# Minibinder mutations against Clostridial RimM

The starting design was a 67-residue minibinder that laid a short strand and parts of its helices against the ribosome maturation factor RimM from Clostridia. Every structure and outcome here reflects a computational prediction of the interface, not an experiment.

Target sequence: MKNPFLEAGRVVGTHGIRGELRVEPWCDSARFLTGFSEFYWDGGKEKVKVASSRPHKNLLLLKLEGIDTVEQGDALRGRVLFLNRKDVKLPEGRFFVQDLIGLSAVDADDGRVYGKVTDVFPTGSNDVYQVTDEDGKNYLVPAIRGVVVRVDVDAGVMELRPMRGIFDDAD

Starting binder: SARLRITRFKEPTEEQDKKAKEFLRRLYAFRDNEDEEDEEKFIEEAAKYYNVSKEEVRELLRKVRSR

This is the structural model for those sequences.
Amino acid sequence: MKNPFLEAGRVVGTHGIRGELRVEPWCDSARFLTGFSEFYWDGGKEKVKVASSRPHKNLLLLKLEGIDTVEQGDALRGRVLFLNRKDVKLPEGRFFVQDLIGLSAVDADDGRVYGKVTDVFPTGSNDVYQVTDEDGKNYLVPAIRGVVVRVDVDAGVMELRPMRGIFDDAD
Amino acid sequence: SARLRITRFKEPTEEQDKKAKEFLRRLYAFRDNEDEEDEEKFIEEAAKYYNVSKEEVRELLRKVRSR
Repeated sequence: MKNPFLEAGRVVGTHGIRGELRVEPWCDSARFLTGFSEFYWDGGKEKVKVASSRPHKNLLLLKLEGIDTVEQGDALRGRVLFLNRKDVKLPEGRFFVQDLIGLSAVDADDGRVYGKVTDVFPTGSNDVYQVTDEDGKNYLVPAIRGVVVRVDVDAGVMELRPMRGIFDDAD
Repeated sequence: SARLRITRFKEPTEEQDKKAKEFLRRLYAFRDNEDEEDEEKFIEEAAKYYNVSKEEVRELLRKVRSR
């Protein structure tokens, strides 16, 4: 069962005198985090509502309800913000990399098991997925529509139609 | 620290699709013939042609070589 709360960033300081926080995003951009109306402390144990947020350089500037002074903001320095998976809205075909790790990679047409997804590497216009078989051998496939046919994170499956020569060079 | 990464958009043009497949085929071909190939020259040419960093090429080569 996947953890419903994800580490989204860390409070690294305050901005101004009214309790606005400087948050280091632990994601690809601060703008992603501006789409959330609530975050959580302590792995999801304590909800906190967002009053406003905006990107600023490499950081998120975050105003939380109830945090109104520099002292209150300073007390939060070092704390990790979490988001709830239920609040995530990713475009079709986009996934958290950590959710792809461990998926069973199977053939889209005949169900042959190739192995498990063990890593994701960015490249220019597409990612490359690493699939590791039961013998520990690594195989790389491009994360493009013609090769990665379907991803079902809840079922734990990635369906592939790989190019000839990737998985079939063993006799 | 843990980093929450999101995969890239995967709506490639036909040309981008072809290059993505070609790049990986070239990595495997290089691994299979490395006694006959200049690794640094391959890395430089692949990085330029496939629009990837040299470090990304090195990492992928490392992965195709591992047992």

The binder's N-terminal segment ran along target R94–V97, with backbone hydrogen bonds from R5 and T7, while L4 and I6 rested on target F96 and nearby nonpolar residues. Binder helix 1 covered target L140–I144, and helix 3 lay against target F121 and L140. Each variant was compared with the parent sequence, meaning the best design up to that point.

## L4F

L4F left predicted binding about the same. Binder L4, in the N-terminal loop, had packed against target L6, C27 and F96. The ring also reached target F32 and L83, but the backbone hydrogen bond to target W26 disappeared, perhaps offsetting the extra packing. L4 was retained.

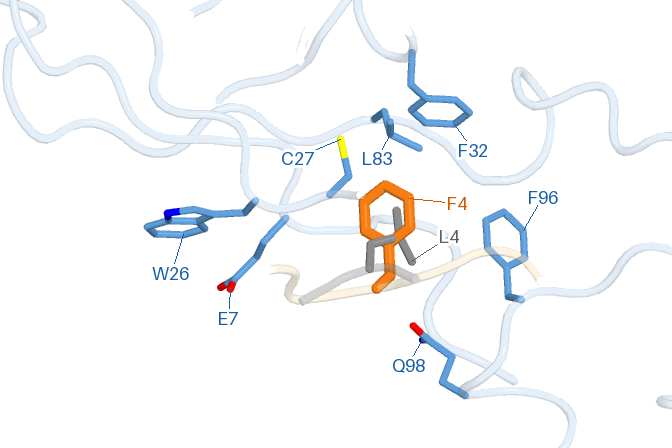
L4F, with the old side chain in gray, the new one in orange and target residues, including W26, F32, L83 and F96, in blue. Here and below, any dashes link polar atoms that lie close in one sampled model; the discussion ignores those that don't recur across predictions.

## L24V

L24V was predicted to improve binding. In binder helix 1, leucine had touched target V128, L140, V141 and P142. Valine kept P142 and picked up M163, which binder R25 now also met. A shorter nonpolar side chain may have let the helix settle more comfortably on this hydrophobic surface. The variant became the parent sequence.

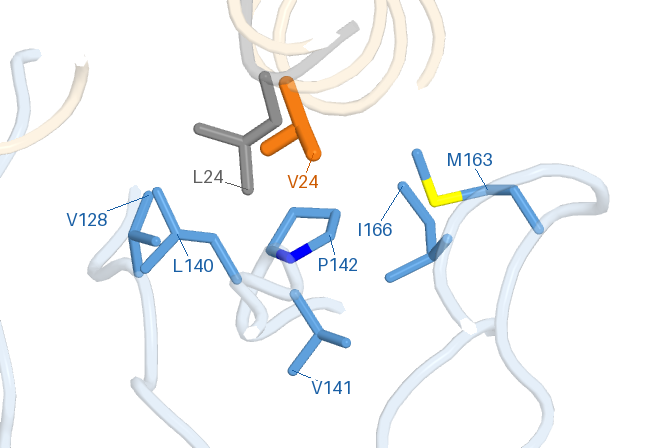
L24V beside target V128, L140, P142 and M163.

## R8D

R8D gave a predicted loss. On the binder's strand, R8 had packed on target P122, hydrogen-bonded to the backbone of T123 and formed a salt bridge with D127. Aspartate kept only a backbone hydrogen bond to D127. It also put a negative charge near that acidic residue, a likely source of repulsion. The mutation was dropped.

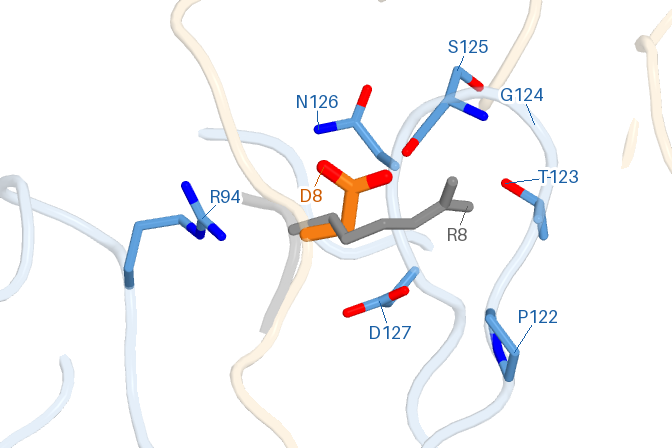
R8D with target P122, T123 and D127.

## L4M

L4M was predicted to impair binding. Methionine preserved leucine's contacts, including the bond to target W26, and extended to target E7, A8, F32 and L83. These local gains did not explain the result, although binder R8 lost its salt bridge to target D127. As with phenylalanine, reaching more of the patch brought no benefit, and L4 stayed.

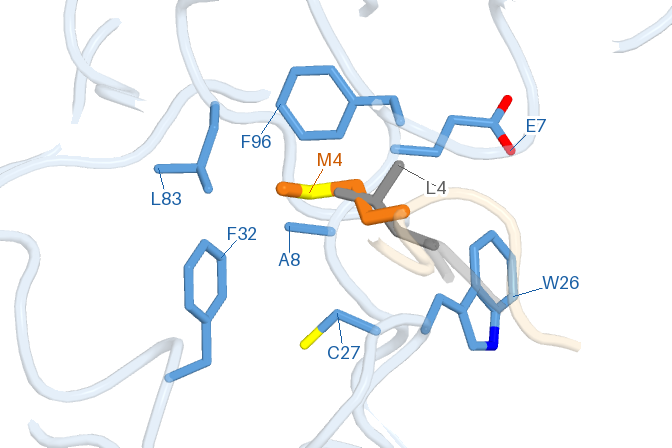
L4M among target E7, A8, W26, F32, L83 and F96.

## E11H

A predicted loss followed E11H. Binder E11, in the loop after the strand, had formed a salt bridge with target R145, whereas histidine made no stable contact. Binder R8 also lost its salt bridge and its bond to target T123. Largely uncharged histidine was probably a poor partner for arginine, and E11 was kept.

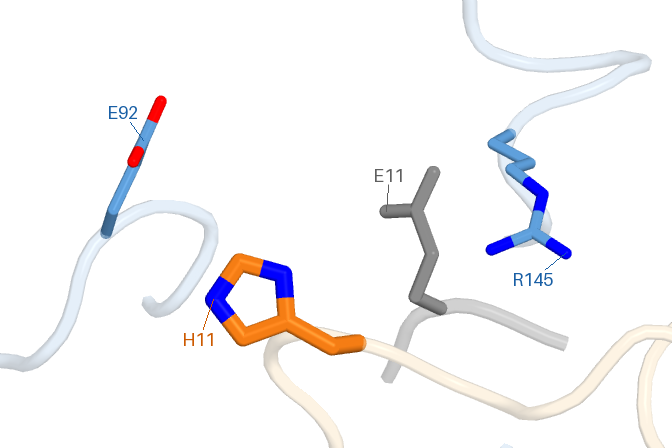
E11H with target E92 and R145.

## K63R

K63R produced a predicted gain. The lysine in binder helix 3 had rested against target F121 and Q130. Arginine stayed on F121 while forming a salt bridge with D119 and a hydrogen bond to Q130, plausibly because its broad guanidinium group can serve several polar partners at once. Binder R31 also paired with target D169. This variant became the parent sequence.

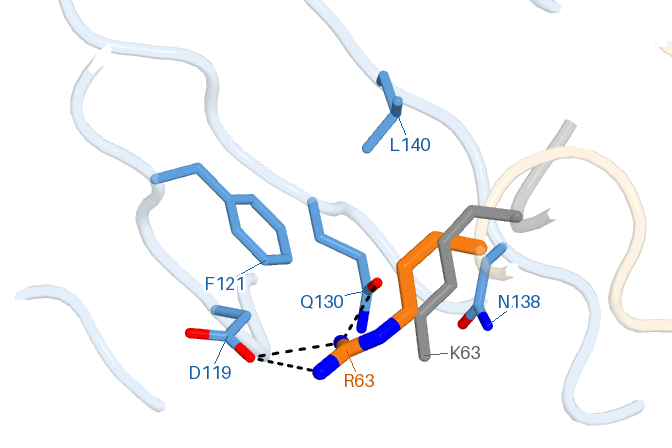
K63R beside target D119, F121 and Q130.

## P12G + V64L

Together, P12G + V64L were predicted to improve binding. Binder loop position 12 had no lasting target contact in either the parent sequence or the variant. In helix 3, the longer L64 added target Y139 to valine's contact with L140. Binder R63 gained a backbone hydrogen bond to target N138, though R31 lost its salt bridge. Better packing or a freer loop could have helped, but neither mutation was tested alone. Both were carried forward.

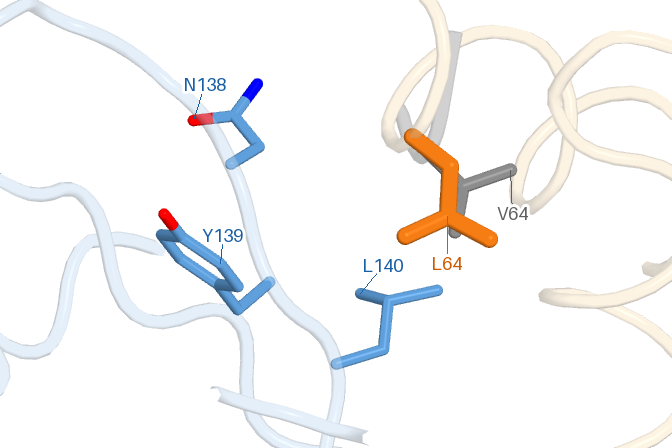
V64L with target N138, Y139 and L140.

## A2R + Y28Q

A2R + Y28Q made no appreciable difference to predicted binding. Binder position 2 only grazed the target with either side chain. In helix 1, Y28 had packed on target L140 and I166 and hydrogen-bonded to the L140 backbone. Glutamine packed on Y139 and I166 and bonded to the I166 backbone instead, which may have been an even exchange. Neither mutation was adopted.

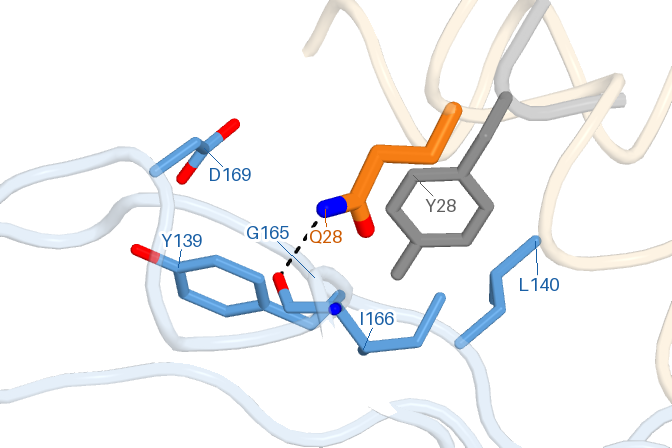
Y28Q near target Y139, L140 and I166.

## R8W

Predicted binding held roughly steady with R8W. Tryptophan gave up arginine's contacts with target P122–G124 and D127 and lay against R94. Binder T7 rearranged too, trading hydrogen bonds with target R94 and F95 for packing on V97 and L100 and a bond to D127. The R8 salt bridge thus seemed replaceable, suggesting that aspartate had suffered from its charge or from a lack of compensating contacts. R8 remained.

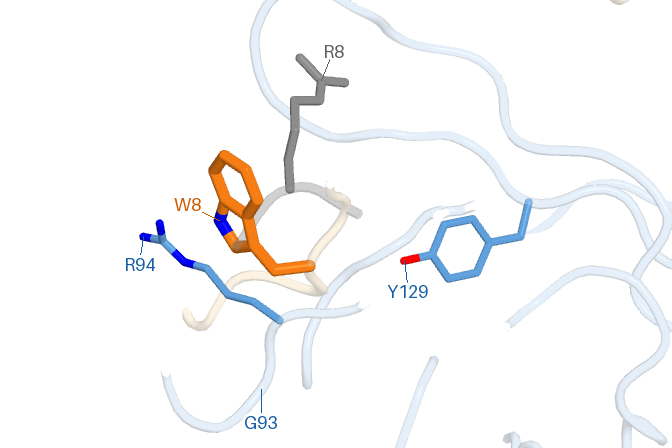
R8W with target G93, R94 and Y129, the old binder superimposed on the new pose.

## F9Y

F9Y brought neither a predicted gain nor a loss. Binder F9, just past the strand, had leaned on target E92 and R94, and tyrosine only brushed them. This packing against charged side chains apparently contributed little. The parent sequence was unchanged.

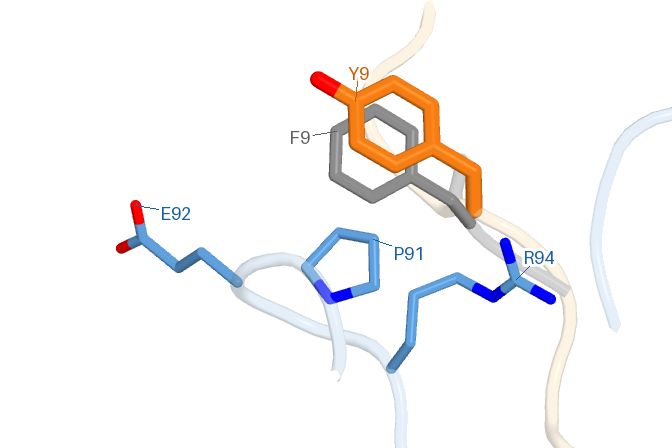
F9Y next to target P91, E92 and R94.

## N51H

N51H was essentially neutral for predicted binding. Both side chains at this binder loop position scarcely reached target G124, consistent with a site at the edge of the interface. N51 was retained.

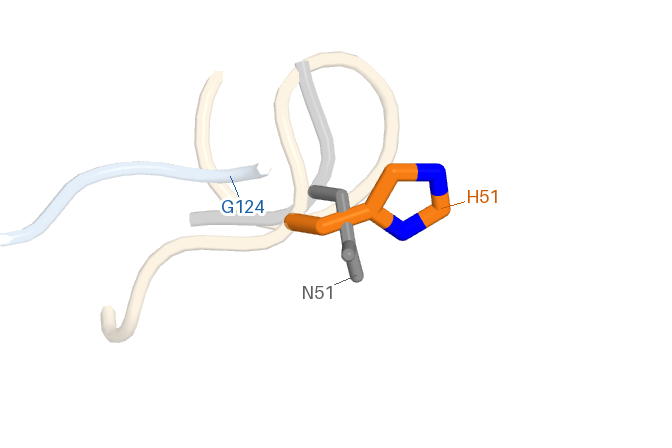
N51H near target G124.

## F9L + S66V

F9L + S66V yielded a predicted gain. Binder L9 left phenylalanine's place by target E92 and R94, settled among F95, Y129, A143 and V148, and made a backbone hydrogen bond with G93. Binder T7 shifted much as it had with R8W. Near the C-terminus, where serine had made only glancing contact, V66 packed on target N138 and hydrogen-bonded to its backbone. Burying leucine in a nonpolar pocket was a plausible cause, though the mutations were not separated. Both entered the parent sequence.

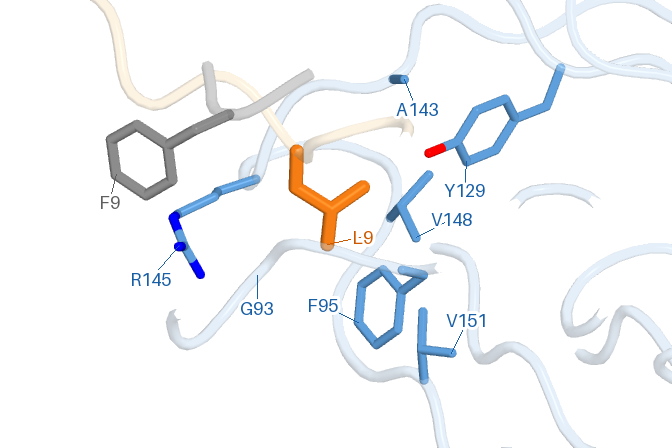
F9L with target G93, F95, Y129, A143 and V148, the old binder superimposed on the new pose.

## L9Y + E11G

The pair L9Y + E11G was predicted to impair binding. Tyrosine did not occupy leucine's pocket and merely skimmed target G93, R94, S125 and N126, while binder T7 returned to its earlier bonds. Glycine removed the salt bridge to target R145. The pocket may not suit a bulky aromatic ring, but either mutation could have caused the loss. Both were discarded.

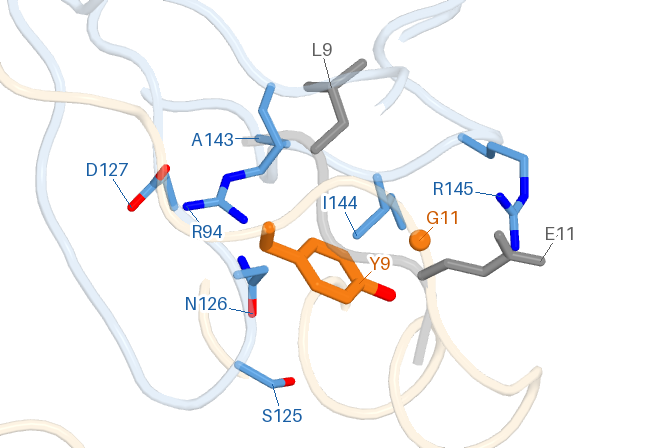
L9Y + E11G with target R94, S125, N126 and R145.

## V66L

With V66L, predicted binding barely moved. Leucine lost valine's packing and backbone bond with target N138. That hinted that the earlier pair owed more to L9 than to V66, without establishing it. V66 stayed.

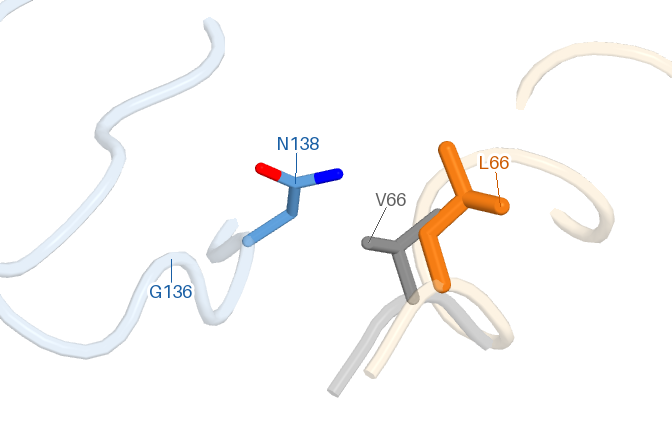
V66L beside target G136 and N138.

## R3K + E11I

R3K + E11I resulted in a predicted loss. In the binder's N-terminal loop, lysine still packed on target W26 but lacked arginine's backbone bond to it and its salt bridge with target E7. Isoleucine touched target R145 but could not pair with its charge. Either broken charge pair might have been responsible, and the variant was set aside.

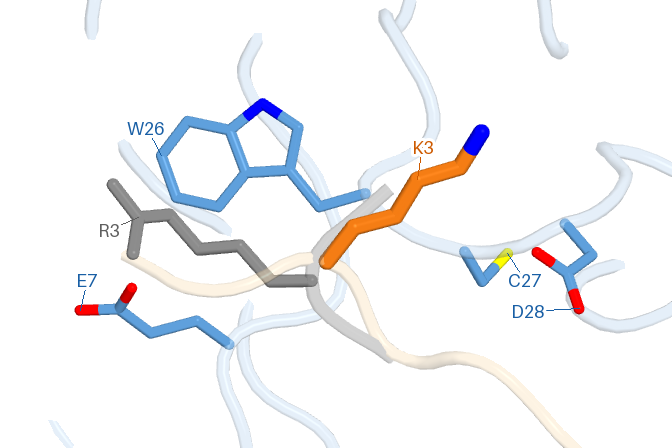
R3K with target E7, W26, C27 and D28.

## K21A + N51S

K21A + N51S was predicted to weaken binding. In binder helix 1, K21 had packed on target I144, V147 and M163, presumably through its long aliphatic stem. Alanine reached only M163, and binder A20 also left target I144. Position 51 remained peripheral, so the lost helix packing was the likelier cause, although it was not isolated. Neither mutation was kept.

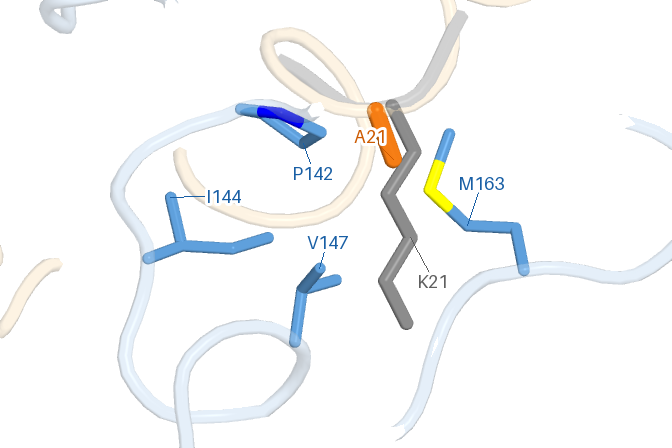
K21A with target P142, I144, V147 and M163.

## The final design

The best design carried F9L + P12G + L24V + K63R + V64L + S66V. It was predicted to bind far better than the starting design, with a confidently modelled interface.

Final binder: SARLRITRLKEGTEEQDKKAKEFVRRLYAFRDNEDEEDEEKFIEEAAKYYNVSKEEVRELLRRLRVR

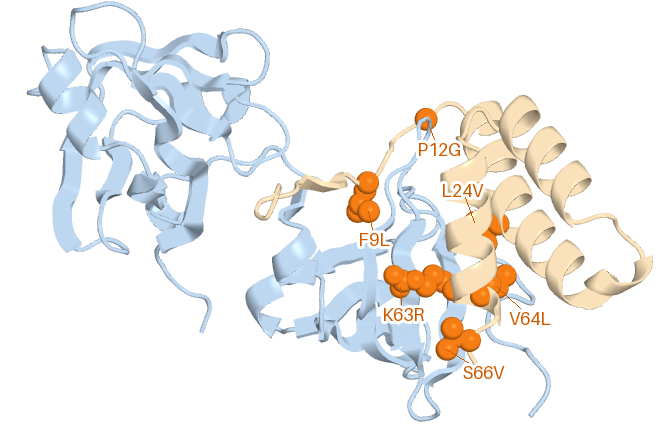
The final complex, with the target in pale blue, the binder in pale orange and side chains that differ from the start as orange spheres.

## What the predictions favored

The preferred binder paired its backbone with target G93–V97 and placed aliphatic side chains on the nearby nonpolar patches: L4 and I6 by target F96, and L9 in the pocket by target F95 and Y129. Helix 1 did best with compact V24 against target P142 and M163, and with long K21 across I144 and V147. In helix 3, L60 and L64 covered target L140.

Around this core, the predictions favored complementary charges: binder E11 for target R145, R63 for D119 and, less certainly, R3 for E7. Binder positions 2, 28, 51 and 66 appeared more tolerant of the substitutions tried.

The choices to avoid were aspartate at binder position 8, methionine at 4 and loss of the acid at 11. Tyrosine in place of L9 and alanine at 21 also looked unfavorable, though only paired mutations supported this. Additional contacts alone did not reliably bring a predicted gain.